Replacements in a minibinder against RecU

The target is the Holliday junction resolvase RecU from Bacillales.

Target sequence: MATSEYQKQVGRGNRGMALESKIDHTNSLYALKNIALVNKRATPVKVTRSKGTKVISGFFEAKSTVDYDGTYKGRSVAFEAKSLKGKSFPLSMIADHQFRYLYNAQDHGAKAFLIVEFRDTDETFLTPFSVIEYYQRRAEKGGRKSIPLEDFSIHGFWVDRGRGVQMDYLAQLDRWIDKEG

Starting binder: MVKGYRTLRMEIRIRDLGDGTELITLYLELEISPDDSMLDLVHLVYDALLDEQGLMRSDVIAAEFHAERDPERNTARLIIDVRYPAYARERQ

Folding the sequences together gives this model.
Amino acid sequence: MATSEYQKQVGRGNRGMALESKIDHTNSLYALKNIALVNKRATPVKVTRSKGTKVISGFFEAKSTVDYDGTYKGRSVAFEAKSLKGKSFPLSMIADHQFRYLYNAQDHGAKAFLIVEFRDTDETFLTPFSVIEYYQRRAEKGGRKSIPLEDFSIHGFWVDRGRGVQMDYLAQLDRWIDKEG
Amino acid sequence: MVKGYRTLRMEIRIRDLGDGTELITLYLELEISPDDSMLDLVHLVYDALLDEQGLMRSDVIAAEFHAERDPERNTARLIIDVRYPAYARERQ
Repeated sequence: MATSEYQKQVGRGNRGMALESKIDHTNSLYALKNIALVNKRATPVKVTRSKGTKVISGFFEAKSTVDYDGTYKGRSVAFEAKSLKGKSFPLSMIADHQFRYLYNAQDHGAKAFLIVEFRDTDETFLTPFSVIEYYQRRAEKGGRKSIPLEDFSIHGFWVDRGRGVQMDYLAQLDRWIDKEG
Repeated sequence: MVKGYRTLRMEIRIRDLGDGTELITLYLELEISPDDSMLDLVHLVYDALLDEQGLMRSDVIAAEFHAERDPERNTARLIIDVRYPAYARERQ
């Protein structure tokens, strides 16, 4: 039995939180501290049956966008979160719709990136979407279909706590912007 | 637990489907306000379930819902099914 009727899981400590929960908590603090407004997009829903105002049923649709977007220092940001065990990030973890949306967002001037967590080493990186594009093009030409952990430390930005939040990924966006500009 | 709502009954069942995926079914009964939107409630409960189980939305292969309100008792019953690869829960 995976779950009993009376055993609710006690809340996990901060170290055990899922990556999305860490990001959601951080985004709430960014808003409270007037640092940024970053929102998590609701998963689209299709209602397939309803009966008056009392009954609805349906399913959650695949998104045509990414999970997170917002505004920081007058600039649009758009990103997805990925978490894995091991030391190699398979490119297939990025759904086609996520790739297309991030590509289009970047083309329109947004800062598009991934937040990637390697759980075995407890390392999290802000990774510019252009890095993902580079490896995707190499894979299409017969290269490897994954990105090793060490390449994230070279091309990405290691995320640490800061500004009163556990996971100050926007500080790394600042470093990325400074490096390019 | 869904913040801002009193839970009357909650049960979570997890079933191994035998193909490398699992199915979580949440059965939930809440006290609600007459003004609550059933669709808003469905979204809220779905996100809370994923968070409680440590699942990312990108882990979800398929998810379905059924929600029914009883306006006389001001309650809602929800059933949410989420299918996901077994390795996603192991990331906990």

Every structure and outcome here is a computed prediction, with no assay behind it.

Problem: Would you keep the variant with M10Q, Q53E, M56S and R57A, or drop it?

Solution: Keep it as the baseline; predicted binding improves. Binder Ser56 hydrogen-bonds to target Glu20, where methionine lay against Lys82. Ala57 gives up arginine's salt bridge to target Asp67 but escapes the like-charged Lys40. The binder shifts, and its Ser58 gains hydrogen bonds to target Asp67 and Glu80. Smaller side chains may let this loop settle in, though no replacement is tested alone.

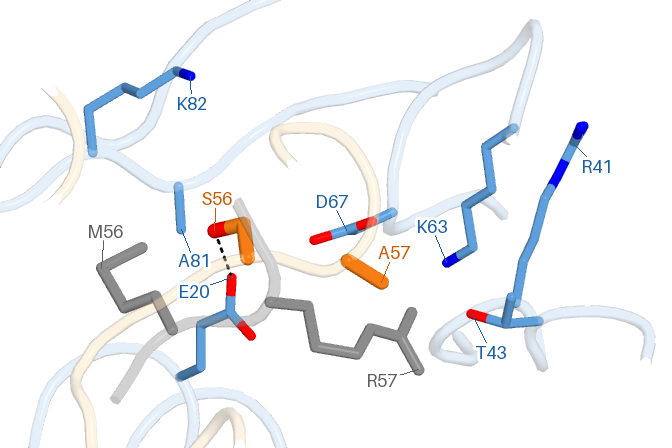
R57A and M56S near target Glu20, Lys40's neighbor Arg41, Asp67 and Lys82, with old side chains gray, new ones orange and target residues blue. The close-ups each come from a single predicted structure, whose polar contacts are dashed; some don't hold up in repeat predictions, and the text doesn't count them.

Problem: I'm deciding whether to order the variant with S58K and R89Q. Does it bind better or worse than the baseline?

Solution: Worse, according to the prediction. Binder Ser58 hydrogen-bonds to target Asp67, Glu80, His97 and Gln98. Lysine loses these bonds and brings positive charge near target Lys82, a likely cause. Binder position 89 makes no lasting contact with either side chain.

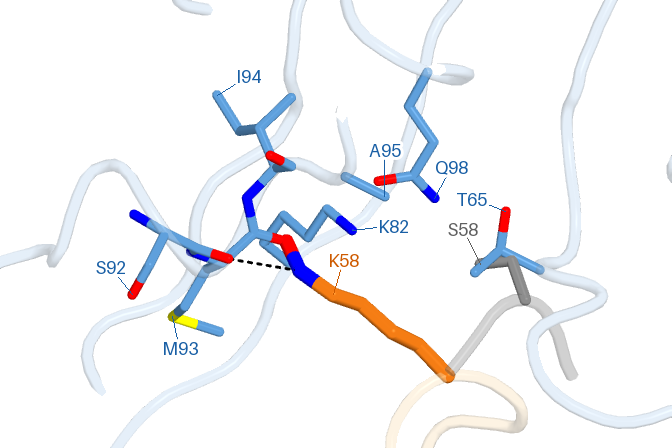
S58K with target Lys82, Met93 and Gln98.

Problem: Tell me whether the H43Q variant gains or loses affinity.

Solution: It gains predicted affinity and becomes the baseline. Histidine and glutamine both rest against target Val45, so the local contact does not explain the gain. Elsewhere, binder Ile14 now meets target Tyr6, and binder His66 hydrogen-bonds to target Ser57.

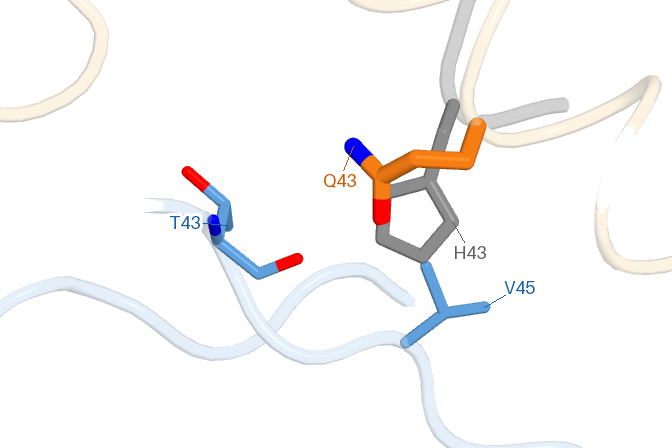
H43Q with target Thr43 and Val45.

Problem: Thinking about V42I with S56T. Worth it?

Solution: Probably not; binding is predicted to fall sharply. Binder Ile42 keeps valine's contact with target Phe60 and adds Ile56. Binder Thr56, however, merely touches target Glu20, losing serine's hydrogen bonds to Glu20, Asp67 and Glu80, and the pose moves. Threonine also has a hydroxyl, but its extra methyl may not fit here.

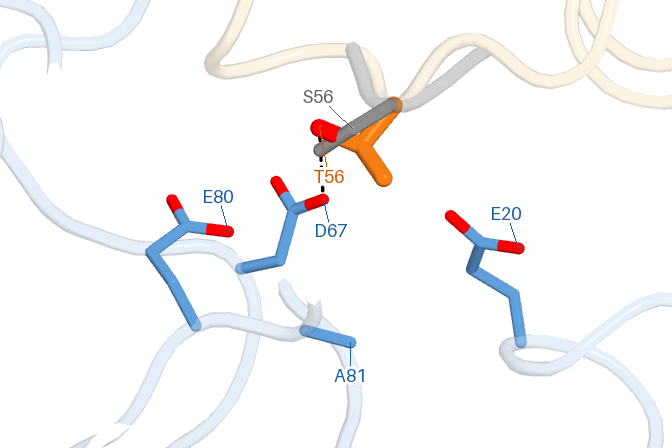
S56T with target Glu20, Asp67 and Glu80.

Problem: Would the binder bind better or worse after E11R, I12V, Y46R and A57Y?

Solution: Much worse, the model suggests. Binder Arg11 gains a salt bridge to target Glu5, Arg46 still reaches target Thr43 and Phe60, and Tyr57 spreads across target Lys40 through Thr43. But the binder shifts, and its positions 12, 14 and 16 lose their backbone hydrogen bonds to target Lys8, Tyr6 and Ser4. Losing that strand pairing probably outweighs the new contacts.

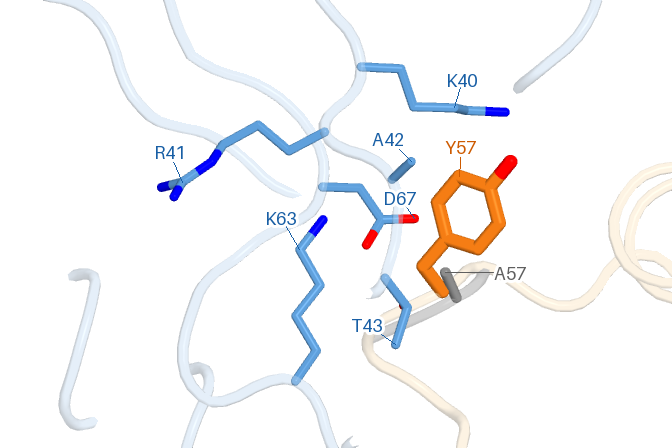
A57Y with target Lys40, Arg41, Thr43 and Asp67.

Problem: Would you keep or drop the variant with S58E and E64G?

Solution: Drop it; predicted binding suffers badly. Binder Glu58 forms a salt bridge with target Lys82, but sits near the like-charged Glu80 and keeps only Gln98 among serine's hydrogen-bond partners. Binder position 64 hardly reaches the target either way, although glycine could loosen its strand.

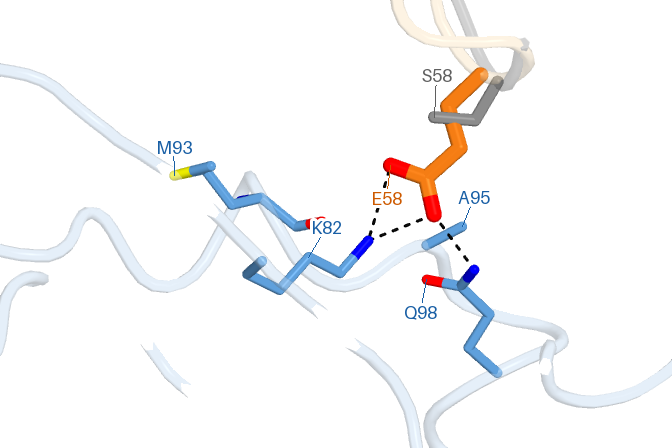
S58E with target Lys82 and Gln98, the old binder overlaid on the new pose.

Problem: I might order the variant with E11H and S56K. Does it bind better or worse than the baseline?

Solution: Far worse in the prediction. Binder Lys56 trades serine's three hydrogen-bond partners for a salt bridge to target Glu80 and a bond to Ala81's backbone, while approaching the positive Lys82. A long, charged side chain seems ill suited to this mixture of charges. Binder His11 also loses glutamate's contact with target Gln7, and neighboring Ile12 unpairs from target Lys8.

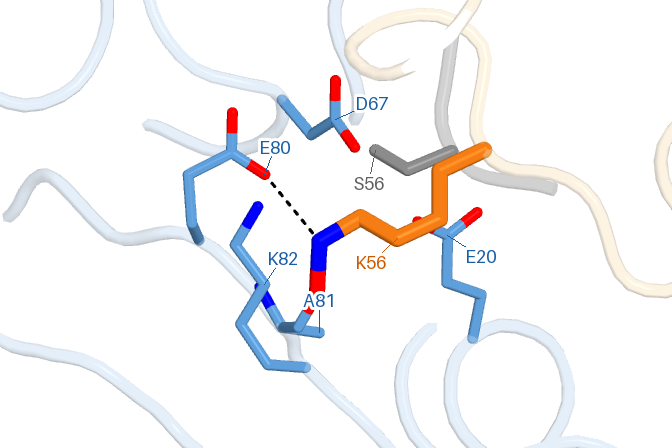
S56K with target Glu20, Glu80, Ala81 and Lys82.

Problem: Does the variant with S58D and A67D gain or lose affinity?

Solution: It loses a great deal of predicted affinity. Binder Asp58 behaves much like glutamate, pairing with target Lys82 but lying near Glu80 and losing the bonds to target Asp67 and His97. The binder's own Asp67 keeps alanine's backbone bond to target Ile56, which makes position 58 the likelier cause.

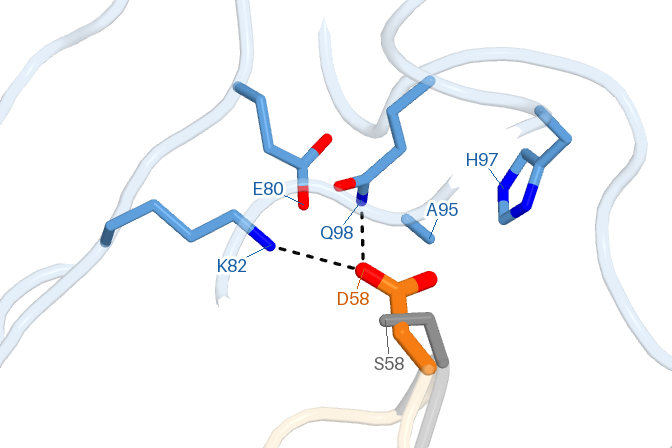
S58D with target Glu80, Lys82 and Gln98, the old binder overlaid on the new pose.

Problem: Considering L39Y with D59Q. Worth it?

Solution: Probably not; a large drop in binding is predicted. Binder Tyr39 keeps leucine's contact with target Val45 and adds Val47. Binder Gln59 loses aspartate's salt bridge to target Lys82 and hydrogen bond to Gln98. The pose changes and binder Ser56 loses its bonds too, suggesting that Asp59 helps hold the loop in place.

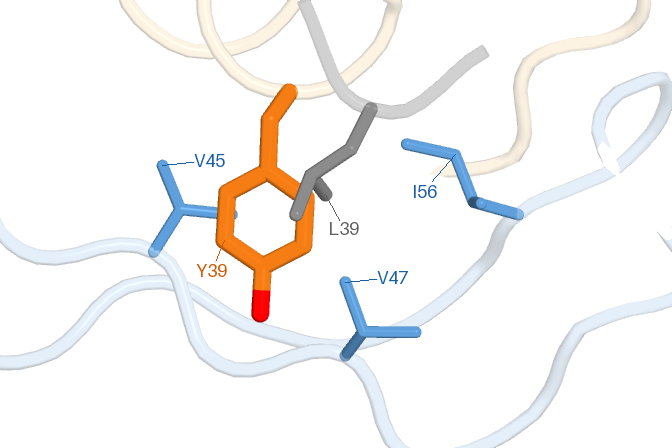
L39Y with target Val45, Val47 and Ile56.

Problem: Would the binder bind better or worse after F65L?

Solution: Worse, by the prediction. Binder Leu65 touches the same target residues as phenylalanine, Val45 and Ile56 through Phe60, and keeps the backbone bond to Gly58. Binder Leu39 and Gln43 lose contact with target Val45, though. The larger, flat ring presumably fills this hydrophobic patch better.

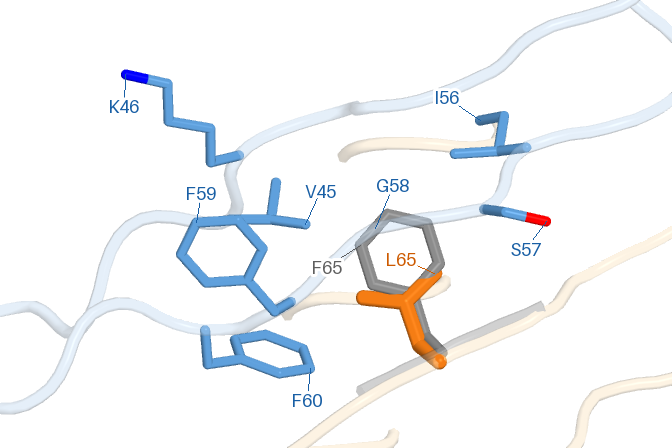
F65L with target Val45, Ile56 and Phe60.

Problem: Would you keep or drop the variant with R15K, H66F, E90R and Q92N?

Solution: Drop it; predicted binding falls steeply. Binder Lys15 keeps contact with target Glu5 but loses Ala2, and Phe66 cannot make histidine's hydrogen bond to target Ser57. Binder Arg90 loses glutamate's bond to the backbone of target Leu19 and sits near the like-charged Arg119. Binder Asn92 gains a bond to the backbone of target Gly16. The loss cannot be pinned on one replacement.

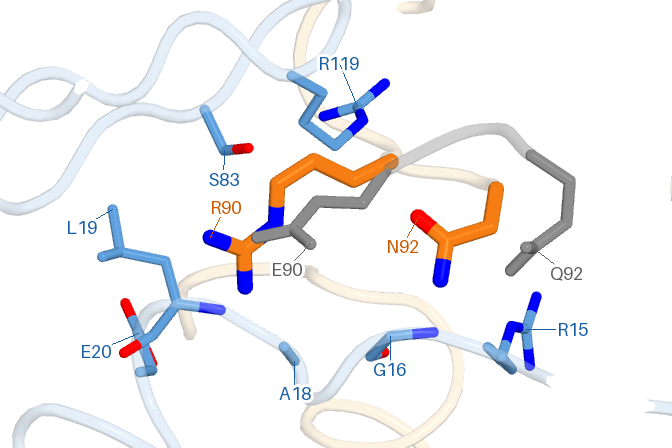
E90R and Q92N with target Gly16, Leu19 and Arg119.

Problem: Before I order it, does the variant with R9K, R13Q, S58D and E90D bind better or worse than the baseline?

Solution: Much worse; predicted binding drops heavily. Binder Gln13 loses arginine's salt bridge to target Glu5, Asp90 loses glutamate's contacts, and position 9 stays out of contact. Binder Asp58 again reaches target Lys82 while giving up most of serine's hydrogen bonds. Any of these losses may contribute.

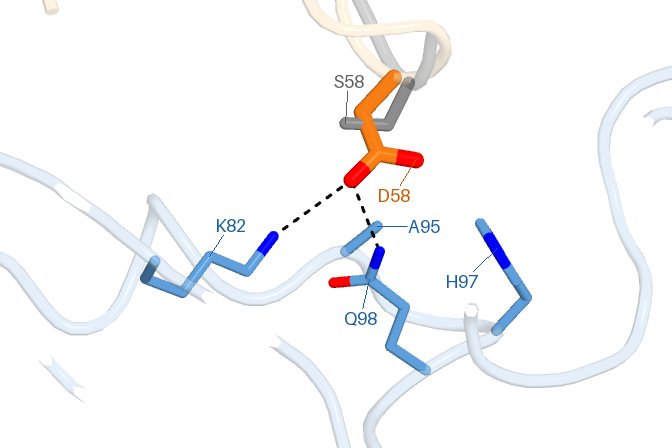
S58D with target Lys82, His97 and Gln98, the old binder overlaid on the new pose.

Problem: Tell me whether the variant with I14L and D51Y gains or loses affinity.

Solution: It loses predicted affinity by a wide margin. Binder Leu14 lacks isoleucine's packing and backbone bond with target Tyr6, and binder Ile12 and Asp16 unpair as well. Beta-branched isoleucine generally favors strands more than leucine does, which may matter here. Binder Tyr51 also swaps aspartate's hydrogen bond to target Ser21 for simple contact.

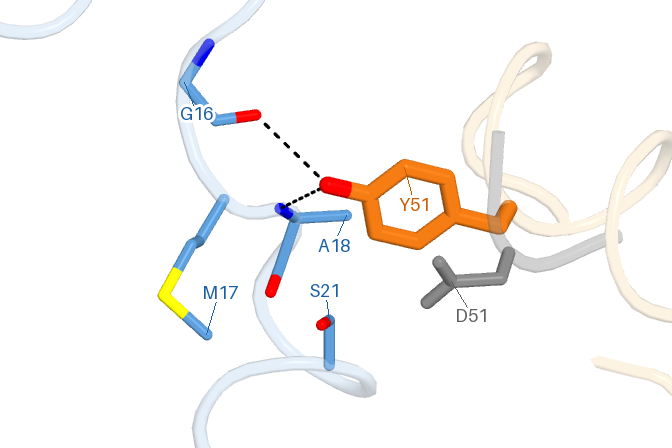
D51Y with target Ala18 and Ser21.

Problem: Thinking about R91L. Worth it?

Solution: Not for binding; no real change is expected, and the baseline stays. Binder Arg91 only grazes target Arg119, and leucine makes no lasting contact, so there seems little to lose.

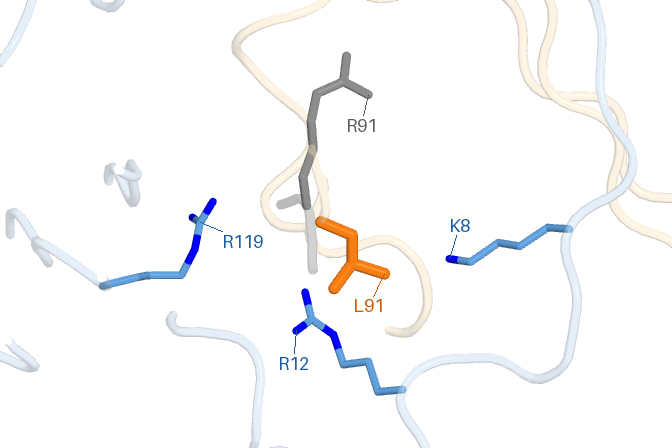
R91L with target Lys8, Arg12 and Arg119.

Problem: Would the binder bind better or worse after Y46F and A62G?

Solution: Better, the prediction says, and both replacements carry forward. Binder Phe46 lies against target Thr43 and Phe60 just as tyrosine does, so the hydroxyl appears dispensable. Position 62 stays out of contact. Binder Asp51 and Glu52 gain hydrogen bonds to target Arg12 and Gly11, but the contacts do not reveal which replacement is responsible.

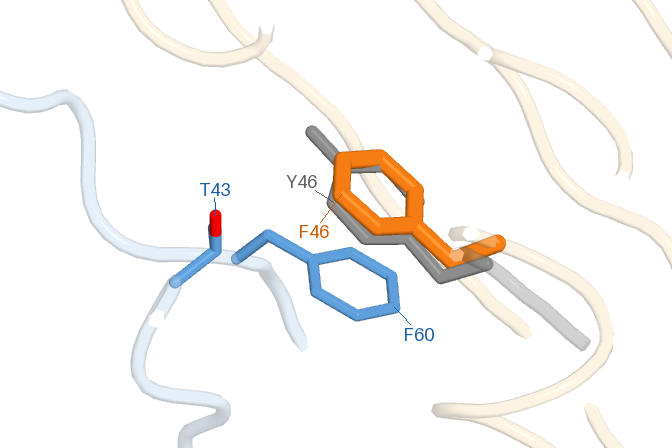
Y46F with target Thr43 and Phe60.

This last variant is the best overall and is predicted to bind far better than the start, with a confidently modelled interface. It carries M10Q, H43Q, Y46F, Q53E, M56S, R57A and A62G.

Final binder: MVKGYRTLRQEIRIRDLGDGTELITLYLELEISPDDSMLDLVQLVFDALLDEEGLSASDVIGAEFHAERDPERNTARLIIDVRYPAYARERQ

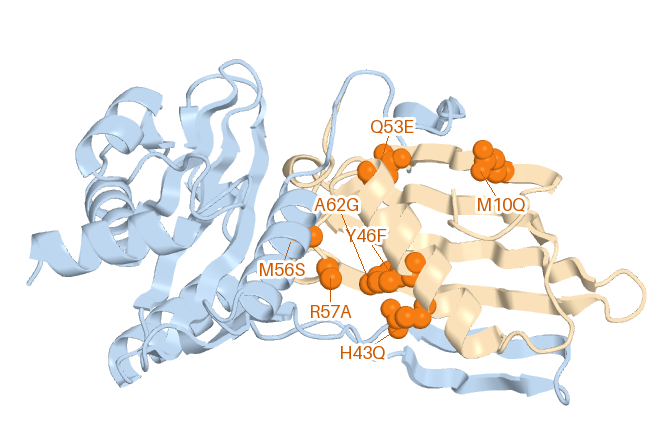
The final complex, with the target pale blue, the binder pale orange and the changed side chains as orange spheres.

The predictions favor a binder that pairs with two target strands. Binder Ile12, Ile14 and Asp16 bond to the backbone of target Lys8, Tyr6 and Ser4, supported by a salt bridge from binder Arg13 to target Glu5. Binder Ala63, Phe65, Ala67 and Arg69 pair along target Phe60 to Lys54. Binder Met38, Leu39, Val42, Phe46 and Phe65 cover the hydrophobic surface around target Val45, Ile56 and Phe60. Phenylalanine is preferred to leucine at 65, and glutamine to histidine at 43.

For the polar site around target Glu20, Asp67, Glu80, Lys82 and Gln98, the predictions favor a compact binder loop: serines at 56 and 58 for hydrogen bonding, alanine at 57 and aspartate at 59. They weigh against enlarging 56 or 57, placing either charge at 58, or disturbing the strand pairing, although most of that evidence comes from combined replacements. A new salt bridge does not appear to make up for a lost network of hydrogen bonds.